# Mutations in a minibinder against an actinomycete Knr4/Smi1-like domain-containing protein

Target sequence: MNEIFEDGDFYTGPPLSVDMISRAEQALGLQLPSSYVAALSEKNGGVLKRRRFPTKFATSWAVDHFEIRALLGIGGKWGIDSSSGLGSADLIAEWGYPEIGVVICDMPSGGHDAVMLDYSESGPSGEPSVAYIDEDRVPRKVAGSFEEFLSRLVPCGPPI

Starting binder sequence: MKRINLTEEQRELLREMFRRAVEYYKQKFIREYPRELLEALDSEEEAEVLTEEGIGFAKRLLYTLASLFGKEAGELVDKIVEQLERQ

Backbone model:
């Protein structure tokens, strides 16, 4: 939704269209969750207002959470299907993430850790879970759906 | 070409980006990458600050850092990446 993104357009792609969704699904070989598409309906990617995800395990970022920078959109330079070196396939290849689905976030680490839609249990046409990938590259399920993942994000704390 | 040509203004912007990265990551093991690059920027070696291999590996990190500084920093990273990919 539009209330989830900060102002500005650094990570923002062109307005989302059905053709862009279809091309991304074809390129990625999977169906994108409707909640992810809905989150991009008014703004196709951007810096999130709530960027911290609490965890019950230590991450390379913190003892009890990780942070994300931006939700990646669909299409364009910044989209999950981009071939510019910034898309999910490029990130998986560059950083060695497991081939379980789609990288959907830009991380403050630049790529040391990742957040992925995880289709390993659902198959490419099913509803993916959300996995956190840290330095060991072993996926850790952090939410059962993108909708749940988004709802559990919290603010990073007061501005400096 | 194995080097990236930077103006003094562009070099200073990258230095500020890397300095911010070192401070931002000071409690994480990944701060080693920005620290190494910042030390390379302080080297007297001409135009060798960002090699093709180093930037290729850290491309996403450069854009992440640029997002903290805004559009001008993003455009600088675009130019650096474009120069590398053309070579």
């Amino acid at each position: 939704m539009n209330e989830i993104f900060e102002d500005g357009d650094f990570y923002t792609g062109p307005p989302l269209s059905v053709d862009m969704i279809s091309r991304a699904e074809q390129a990625l070989g999977l169906q994108l969750p409707s909640s992810y598409v809905a989150a991009l309906s008014e703004k196709n990617g951007g810096v999130l207002k709530r960027r911290r995800f609490p965890t019950k395990f230590a991450t390379s970022w913190a003892v009890d959470h990780f942070e994300i920078r931006a939700l990646l959109g669909i299409g364009g330079k910044w989209g999950i299907d981009s071939s510019s070196g910034l898309g999910s396939a490029d990130l998986i290849a560059e950083w060695g993430y497991p081939e379980i689905g789609v990288v959907i976030c830009d991380m403050p680490s630049g790529g040391h850790d990742a957040v992925m839609l995880d289709y390993s249990e659902s198959g490419p046409s099913g509803e993916p879970s959300v996995a956190y990938i840290d330095e060991d590259r072993v996926p850790r399920k952090v939410a059962g759906s993108f909708e749940e993942f988004l709802s559990r994000l919290v603010p990073c704390g007061p501005p400096i | 070409m194995k080097r990236i040509n930077l103006t003094e203004e562009q070099r200073e912007l990258l230095r500020e980006m890397f300095r911010r990265a070192v401070e931002y990551y000071k409690q994480k093991f990944i701060r080693e990458y920005p620290r190494e690059l910042l030390e390379a920027l302080d080297s007297e070696e001409e135009a060798e600050v960002l090699t093709e291999e180093g930037i290729g590996f850290a491309k996403r990190l450069l854009y992440t850092l640029a997002s903290l500084f805004g559009k001008e920093a993003g455009e600088l990273v675009d130019k650096i990446v474009e120069q590398l990919e053309r070579q």

The site on this Knr4/Smi1-like protein consists mostly of loops, which present aromatic residues (Phe10, Tyr11, Trp61, Trp78), charged residues (Arg69, Lys77, Asp106) and the stretch from Pro108 to Gly110. The 87-residue binder meets it mainly through helix 4 and the region joining helices 1 and 2. All structures here are modelled, and every effect on binding is a prediction rather than a measurement. Each variant is made from, and compared with, the best design so far, called the template.

## Tyrosine 25 to isoleucine and aspartate 78 to arginine

Mutating tyrosine 25 to isoleucine and aspartate 78 to arginine is predicted to be very harmful. In the template, loop residue Tyr25 rests against target Trp61, Pro108 and Ser109 and hydrogen-bonds to the Pro108 backbone, while Asp78 in helix 5 pairs with target Lys77. The variant cannot be placed reliably, and either the missing ring or the reversed charge could be responsible.

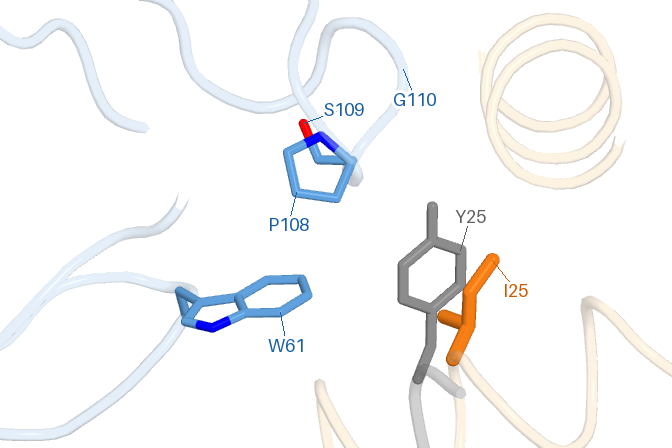
Tyrosine 25 to isoleucine near target Trp61, Pro108 and Ser109, with the old side chain gray, the new one orange and target residues blue. These views use one predicted model apiece and draw its polar contacts as dashes; some don't hold up in repeat predictions, and the text doesn't count them.

## Lysine 59 to isoleucine

Changing lysine 59 to isoleucine is expected to reduce affinity. Lys59, in helix 4, hydrogen-bonds to the backbone of target Ser84 and lies against Leu86. An isoleucine side chain cannot donate that bond, a plausible cost, although the variant's binding geometry is uncertain.

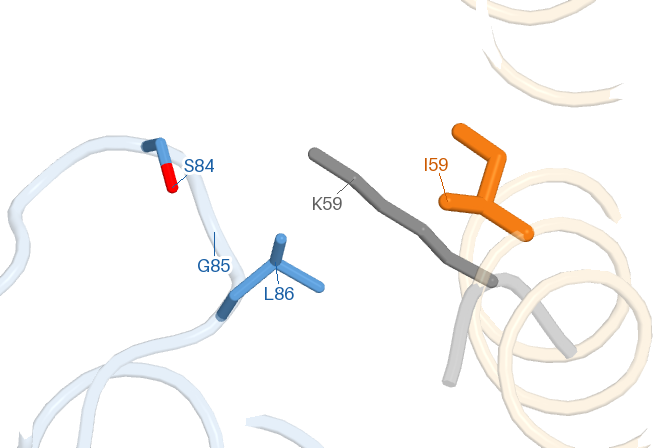
Lysine 59 to isoleucine, superimposed on the template's pose, beside target Ser84, Gly85 and Leu86.

## Lysine 28 to proline

The mutation of lysine 28 to proline is predicted to be harmless. This helix 2 position gives up its contact with target Trp61, and binder Arg60 loses a hydrogen bond to the backbone of target Leu86. Both interactions appear dispensable, but with nothing gained the template keeps lysine.

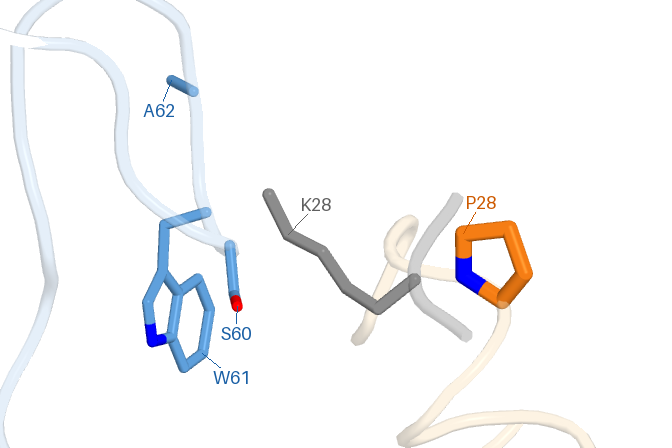
Lysine 28 to proline beside target Ser60, Trp61 and Ala62.

## Tyrosine 63 to methionine

The tyrosine 63 to methionine variant is predicted to bind more weakly. Tyr63 projects from helix 4 against target Lys77, Trp78 and Leu86. No dependable complex emerges with methionine, whose flexible chain probably covers this patch less well than a broad ring.

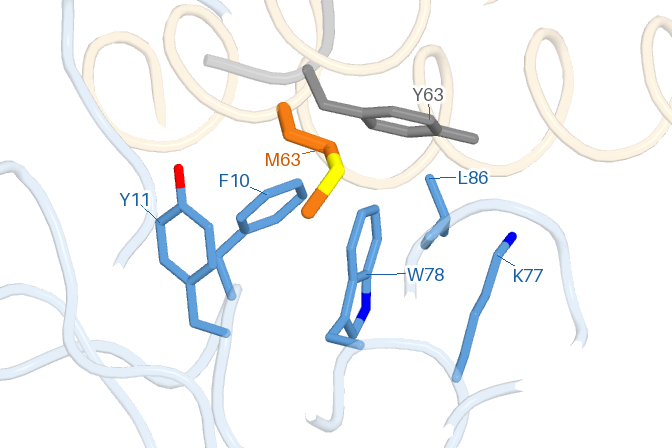
Tyrosine 63 to methionine among target Lys77, Trp78 and Leu86.

## Alanine 66 to lysine

Mutating alanine 66 to lysine is expected to reduce affinity sharply. The methyl group of Ala66, in helix 4, sits against target Phe10. A long, charged chain may fit poorly beside that ring, though the variant's position is too uncertain to confirm this.

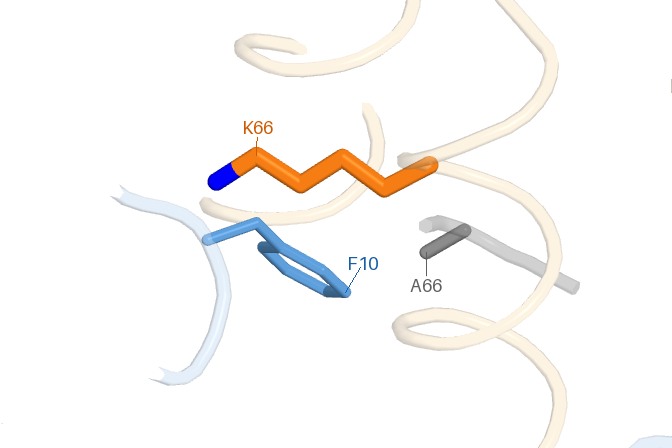
Alanine 66 to lysine next to target Phe10.

## Lysine 28 to glutamate and tyrosine 63 to phenylalanine

Together, lysine 28 to glutamate and tyrosine 63 to phenylalanine are predicted to be very harmful. One reverses a charge beside target Trp61, the other removes a hydroxyl near target Lys77, and no trustworthy pose remains. The tolerance of proline at 28 casts suspicion on position 63, but glutamate could carry its own penalty against this acidic target.

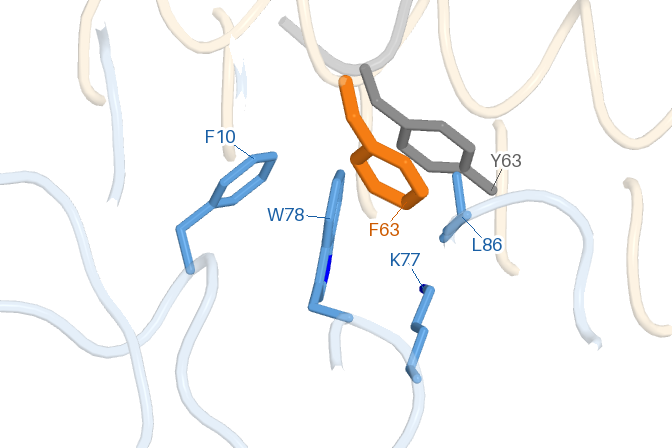
Tyrosine 63 to phenylalanine with target Phe10, Lys77, Trp78 and Leu86.

## Leucine 68 to tyrosine

The leucine 68 to tyrosine variant is predicted to bind more tightly and becomes the template. Both side chains reach from helix 4 to target Arg69. Since the partner is unchanged, the gain may reflect how well an aromatic ring suits arginine's flat, positive guanidinium group.

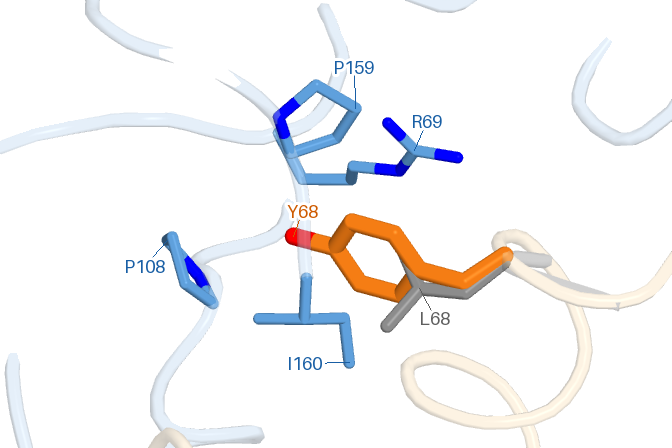
Leucine 68 to tyrosine near target Arg69, Pro108 and Ile160.

## Serine 67 to tryptophan

Changing serine 67 to tryptophan is expected to reduce affinity greatly. Ser67, in helix 4, nestles against target Phe10 and Tyr11, hydrogen-bonds to Tyr11 and Arg69, and engages Arg69 again through its own backbone. Tryptophan removes the hydroxyl and probably overfills the space, leaving the binder without a well-defined placement.

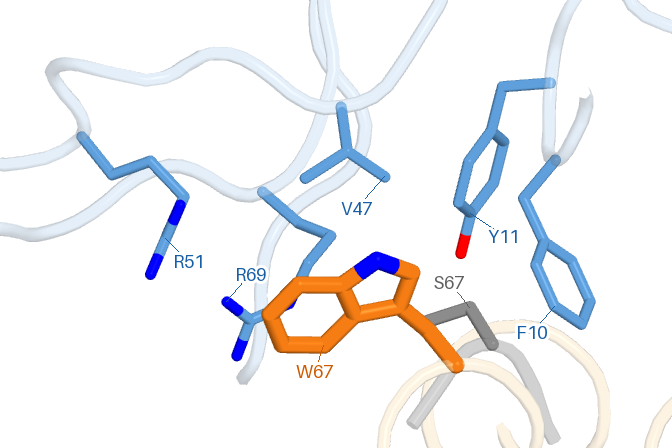
Serine 67 to tryptophan among target Phe10, Tyr11 and Arg69.

## Glutamate 53 to asparagine and leucine 61 to methionine

Combining glutamate 53 to asparagine with leucine 61 to methionine is predicted to be helpful, and both are carried forward. Loop position 53 makes no lasting target contact in either form. In helix 4, Met61 retains leucine's contact with target Gly110 and adds Trp95. Binder Phe57 also gains Trp95, while binder Tyr24 leaves target Trp61. Packing around Trp95 may explain the benefit, but neither mutation is tested alone.

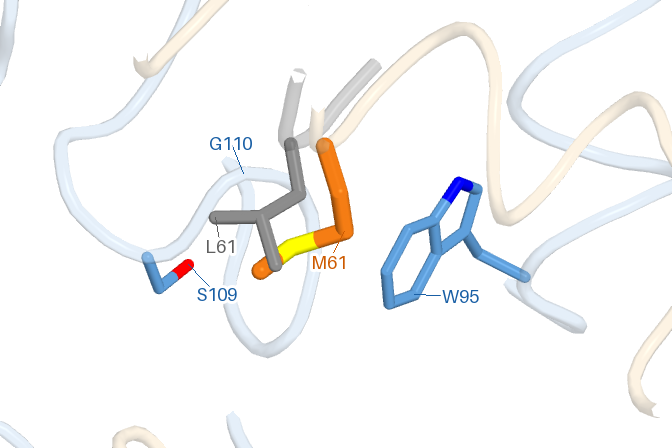
Leucine 61 to methionine beside target Trp95, Ser109 and Gly110.

## Isoleucine 30 to leucine

Mutating isoleucine 30 to leucine is expected to enhance affinity, and the template adopts it. Either isomer touches target Trp61 and Ser109 from helix 2. Binder Tyr24 regains Trp61, whereas Met61 loses target Trp95 and Gly110. The different branching may ease the fit around Trp61, but these exchanges do not clearly explain the gain.

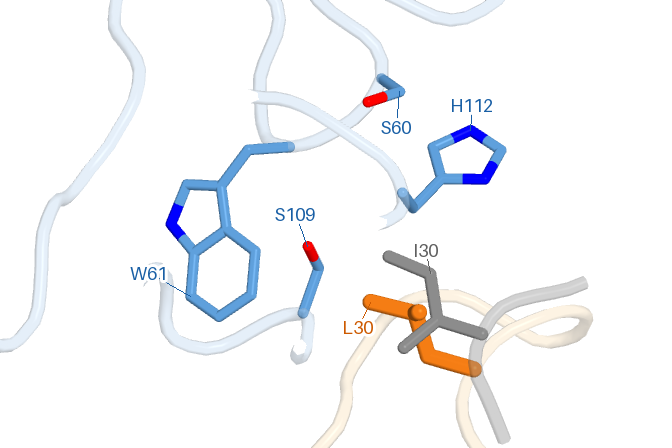
Isoleucine 30 to leucine with target Ser60, Trp61, Ser109 and His112.

## Threonine 64 to serine and alanine 66 to phenylalanine

With threonine 64 to serine and alanine 66 to phenylalanine, the design is predicted to bind far more weakly. Thr64, in helix 4, hydrogen-bonds to target Asp106 and fits against Pro108 and Gly110. Serine keeps the hydroxyl but lacks the methyl group, while phenylalanine at 66 may crowd target Phe10. The bound arrangement is unresolved, and the two effects cannot be separated.

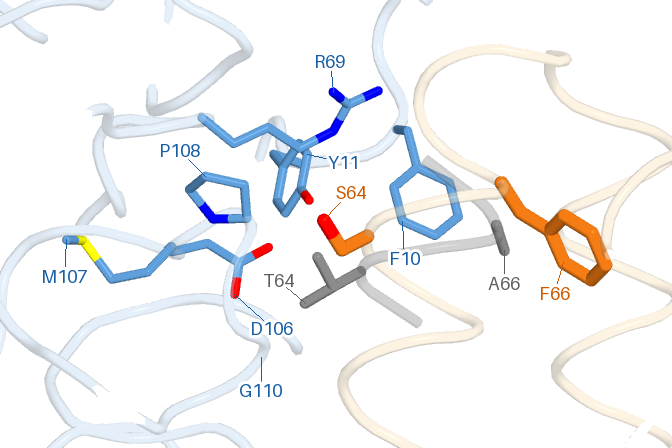
Threonine 64 to serine and alanine 66 to phenylalanine near target Phe10, Asp106, Pro108 and Gly110.

## Phenylalanine 57 to arginine

The change of phenylalanine 57 to arginine is predicted to be helpful and enters the template. Phe57, in helix 4, touches target Trp95 and hydrogen-bonds through its own backbone to Glu94. Arg57 lies along both residues and uses its side chain to bond to the Glu94 backbone. A long, positive side chain plausibly suits this acidic and aromatic pair.

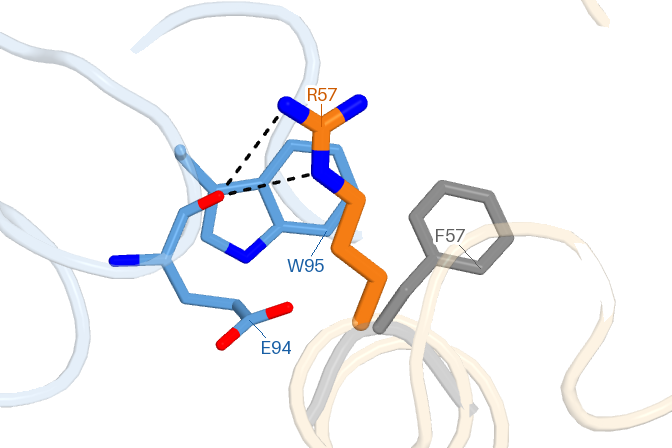
Phenylalanine 57 to arginine beside target Glu94 and Trp95.

## Serine 67 to aspartate

The serine 67 to aspartate variant is predicted to bind much more weakly. Aspartate still touches target Phe10 and Tyr11 and forms a salt bridge with Arg69, but serine's hydrogen bonds disappear. Taken with the tryptophan result, this suggests that the position needs a small hydroxyl-bearing residue more than a complementary charge.

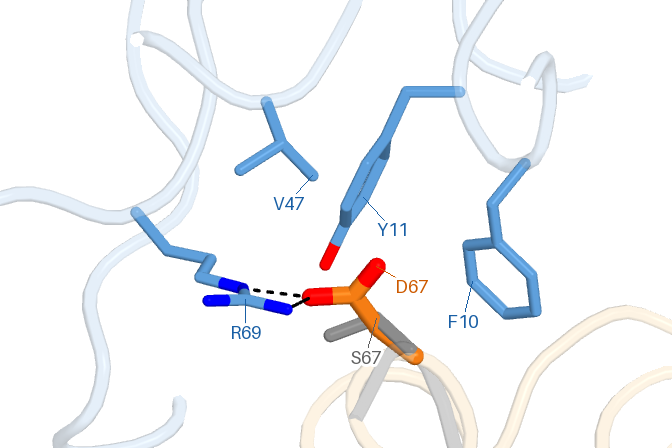
Serine 67 to aspartate among target Phe10, Tyr11 and Arg69.

## Aspartate 78 to proline

Changing aspartate 78 to proline is predicted to be very harmful. The salt bridge to target Lys77 vanishes, and no contact replaces it. Proline may also distort helix 5, so the loss need not stem from charge alone.

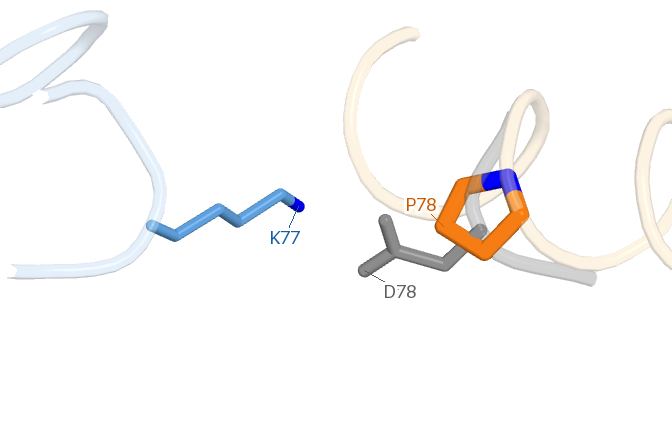
Aspartate 78 to proline near target Lys77.

## Tyrosine 68 to glutamate

Mutating tyrosine 68 to glutamate is expected to reduce affinity steeply. In this template, Tyr68 contacts target Arg69 and Ile160. Glutamate forms a salt bridge with Arg69 but loses Ile160. Elsewhere, binder Lys26 replaces Tyr25 and Gln27 at target Trp61, and binder Lys28 pairs with target Glu135. The new charge pairs apparently cannot make up for the lost packing.

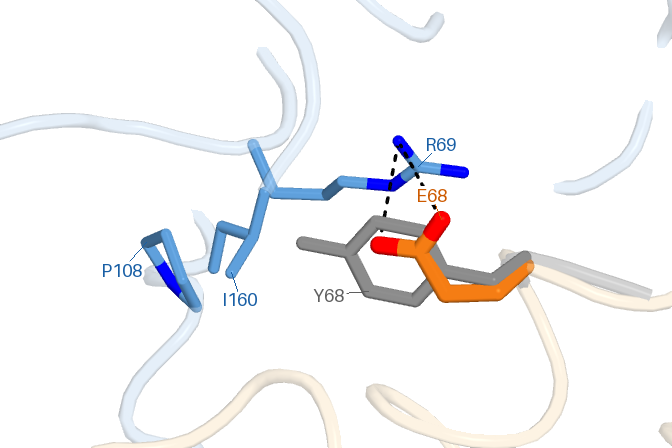
Tyrosine 68 to glutamate with target Arg69, Pro108 and Ile160.

## Threonine 64 to phenylalanine

The threonine 64 to phenylalanine variant is predicted to bind far more weakly. The ring keeps target Pro108 and reaches Arg69 and Ile160, but forfeits Gly110 and the hydrogen bond to Asp106. Binder Arg60 and Tyr68 gain polar contacts, while Arg57 loses target Glu94 and Phe29 loses target Ser60. The added bulk probably shifts the interface while depriving Asp106 of a partner.

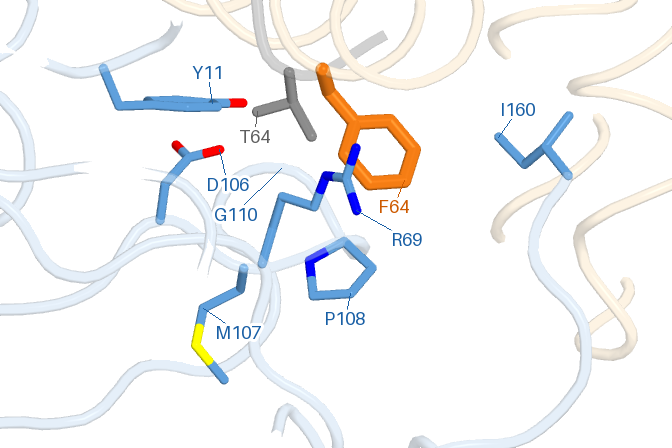
Threonine 64 to phenylalanine among target Arg69, Asp106, Pro108 and Ile160.

## The resulting design and the target's preferences

The best design carries isoleucine 30 to leucine, glutamate 53 to asparagine, phenylalanine 57 to arginine, leucine 61 to methionine and leucine 68 to tyrosine. It is predicted to bind far more tightly than the start, with a confidently modelled interface.

Final sequence: MKRINLTEEQRELLREMFRRAVEYYKQKFLREYPRELLEALDSEEEAEVLTENGIGRAKRMLYTLASYFGKEAGELVDKIVEQLERQ

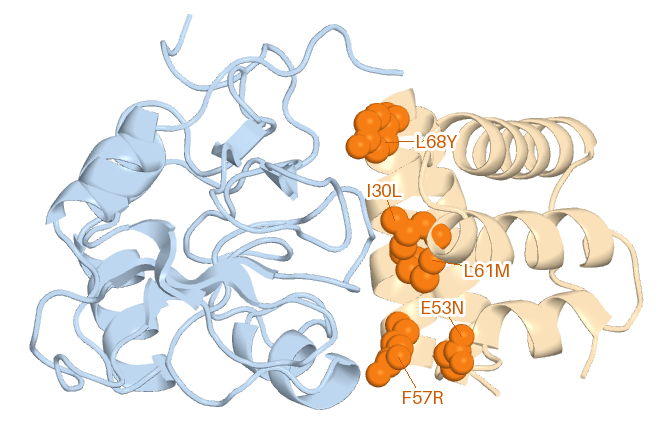
The whole final complex, with the target pale blue, the binder pale orange and side chains that differ from the start as orange spheres.

The predictions favor a helix 4 with compact residues where it appears to fit most closely: Thr64 bonding to target Asp106, Ala66 against Phe10, and Ser67 bonding to Tyr11 and Arg69. Around these, they favor tyrosine at 63, against target Lys77, Trp78 and Leu86, and at 68, against Arg69 and Ile160. Long, positive side chains suit 57 and 59, where they reach the target backbone. Binder Arg60 pairs with target Asp106, though it is never varied.

Beyond that helix, the favored design surrounds target Trp61 with Tyr24, Tyr25, Gln27 and Leu30, and keeps Asp78 opposite target Lys77. The predictions argue against bulky residues at 64, 66 or 67, proline at 78, and acidic residues at 67 or 68 that trade hydrogen bonds or aromatic packing for a salt bridge with target Arg69.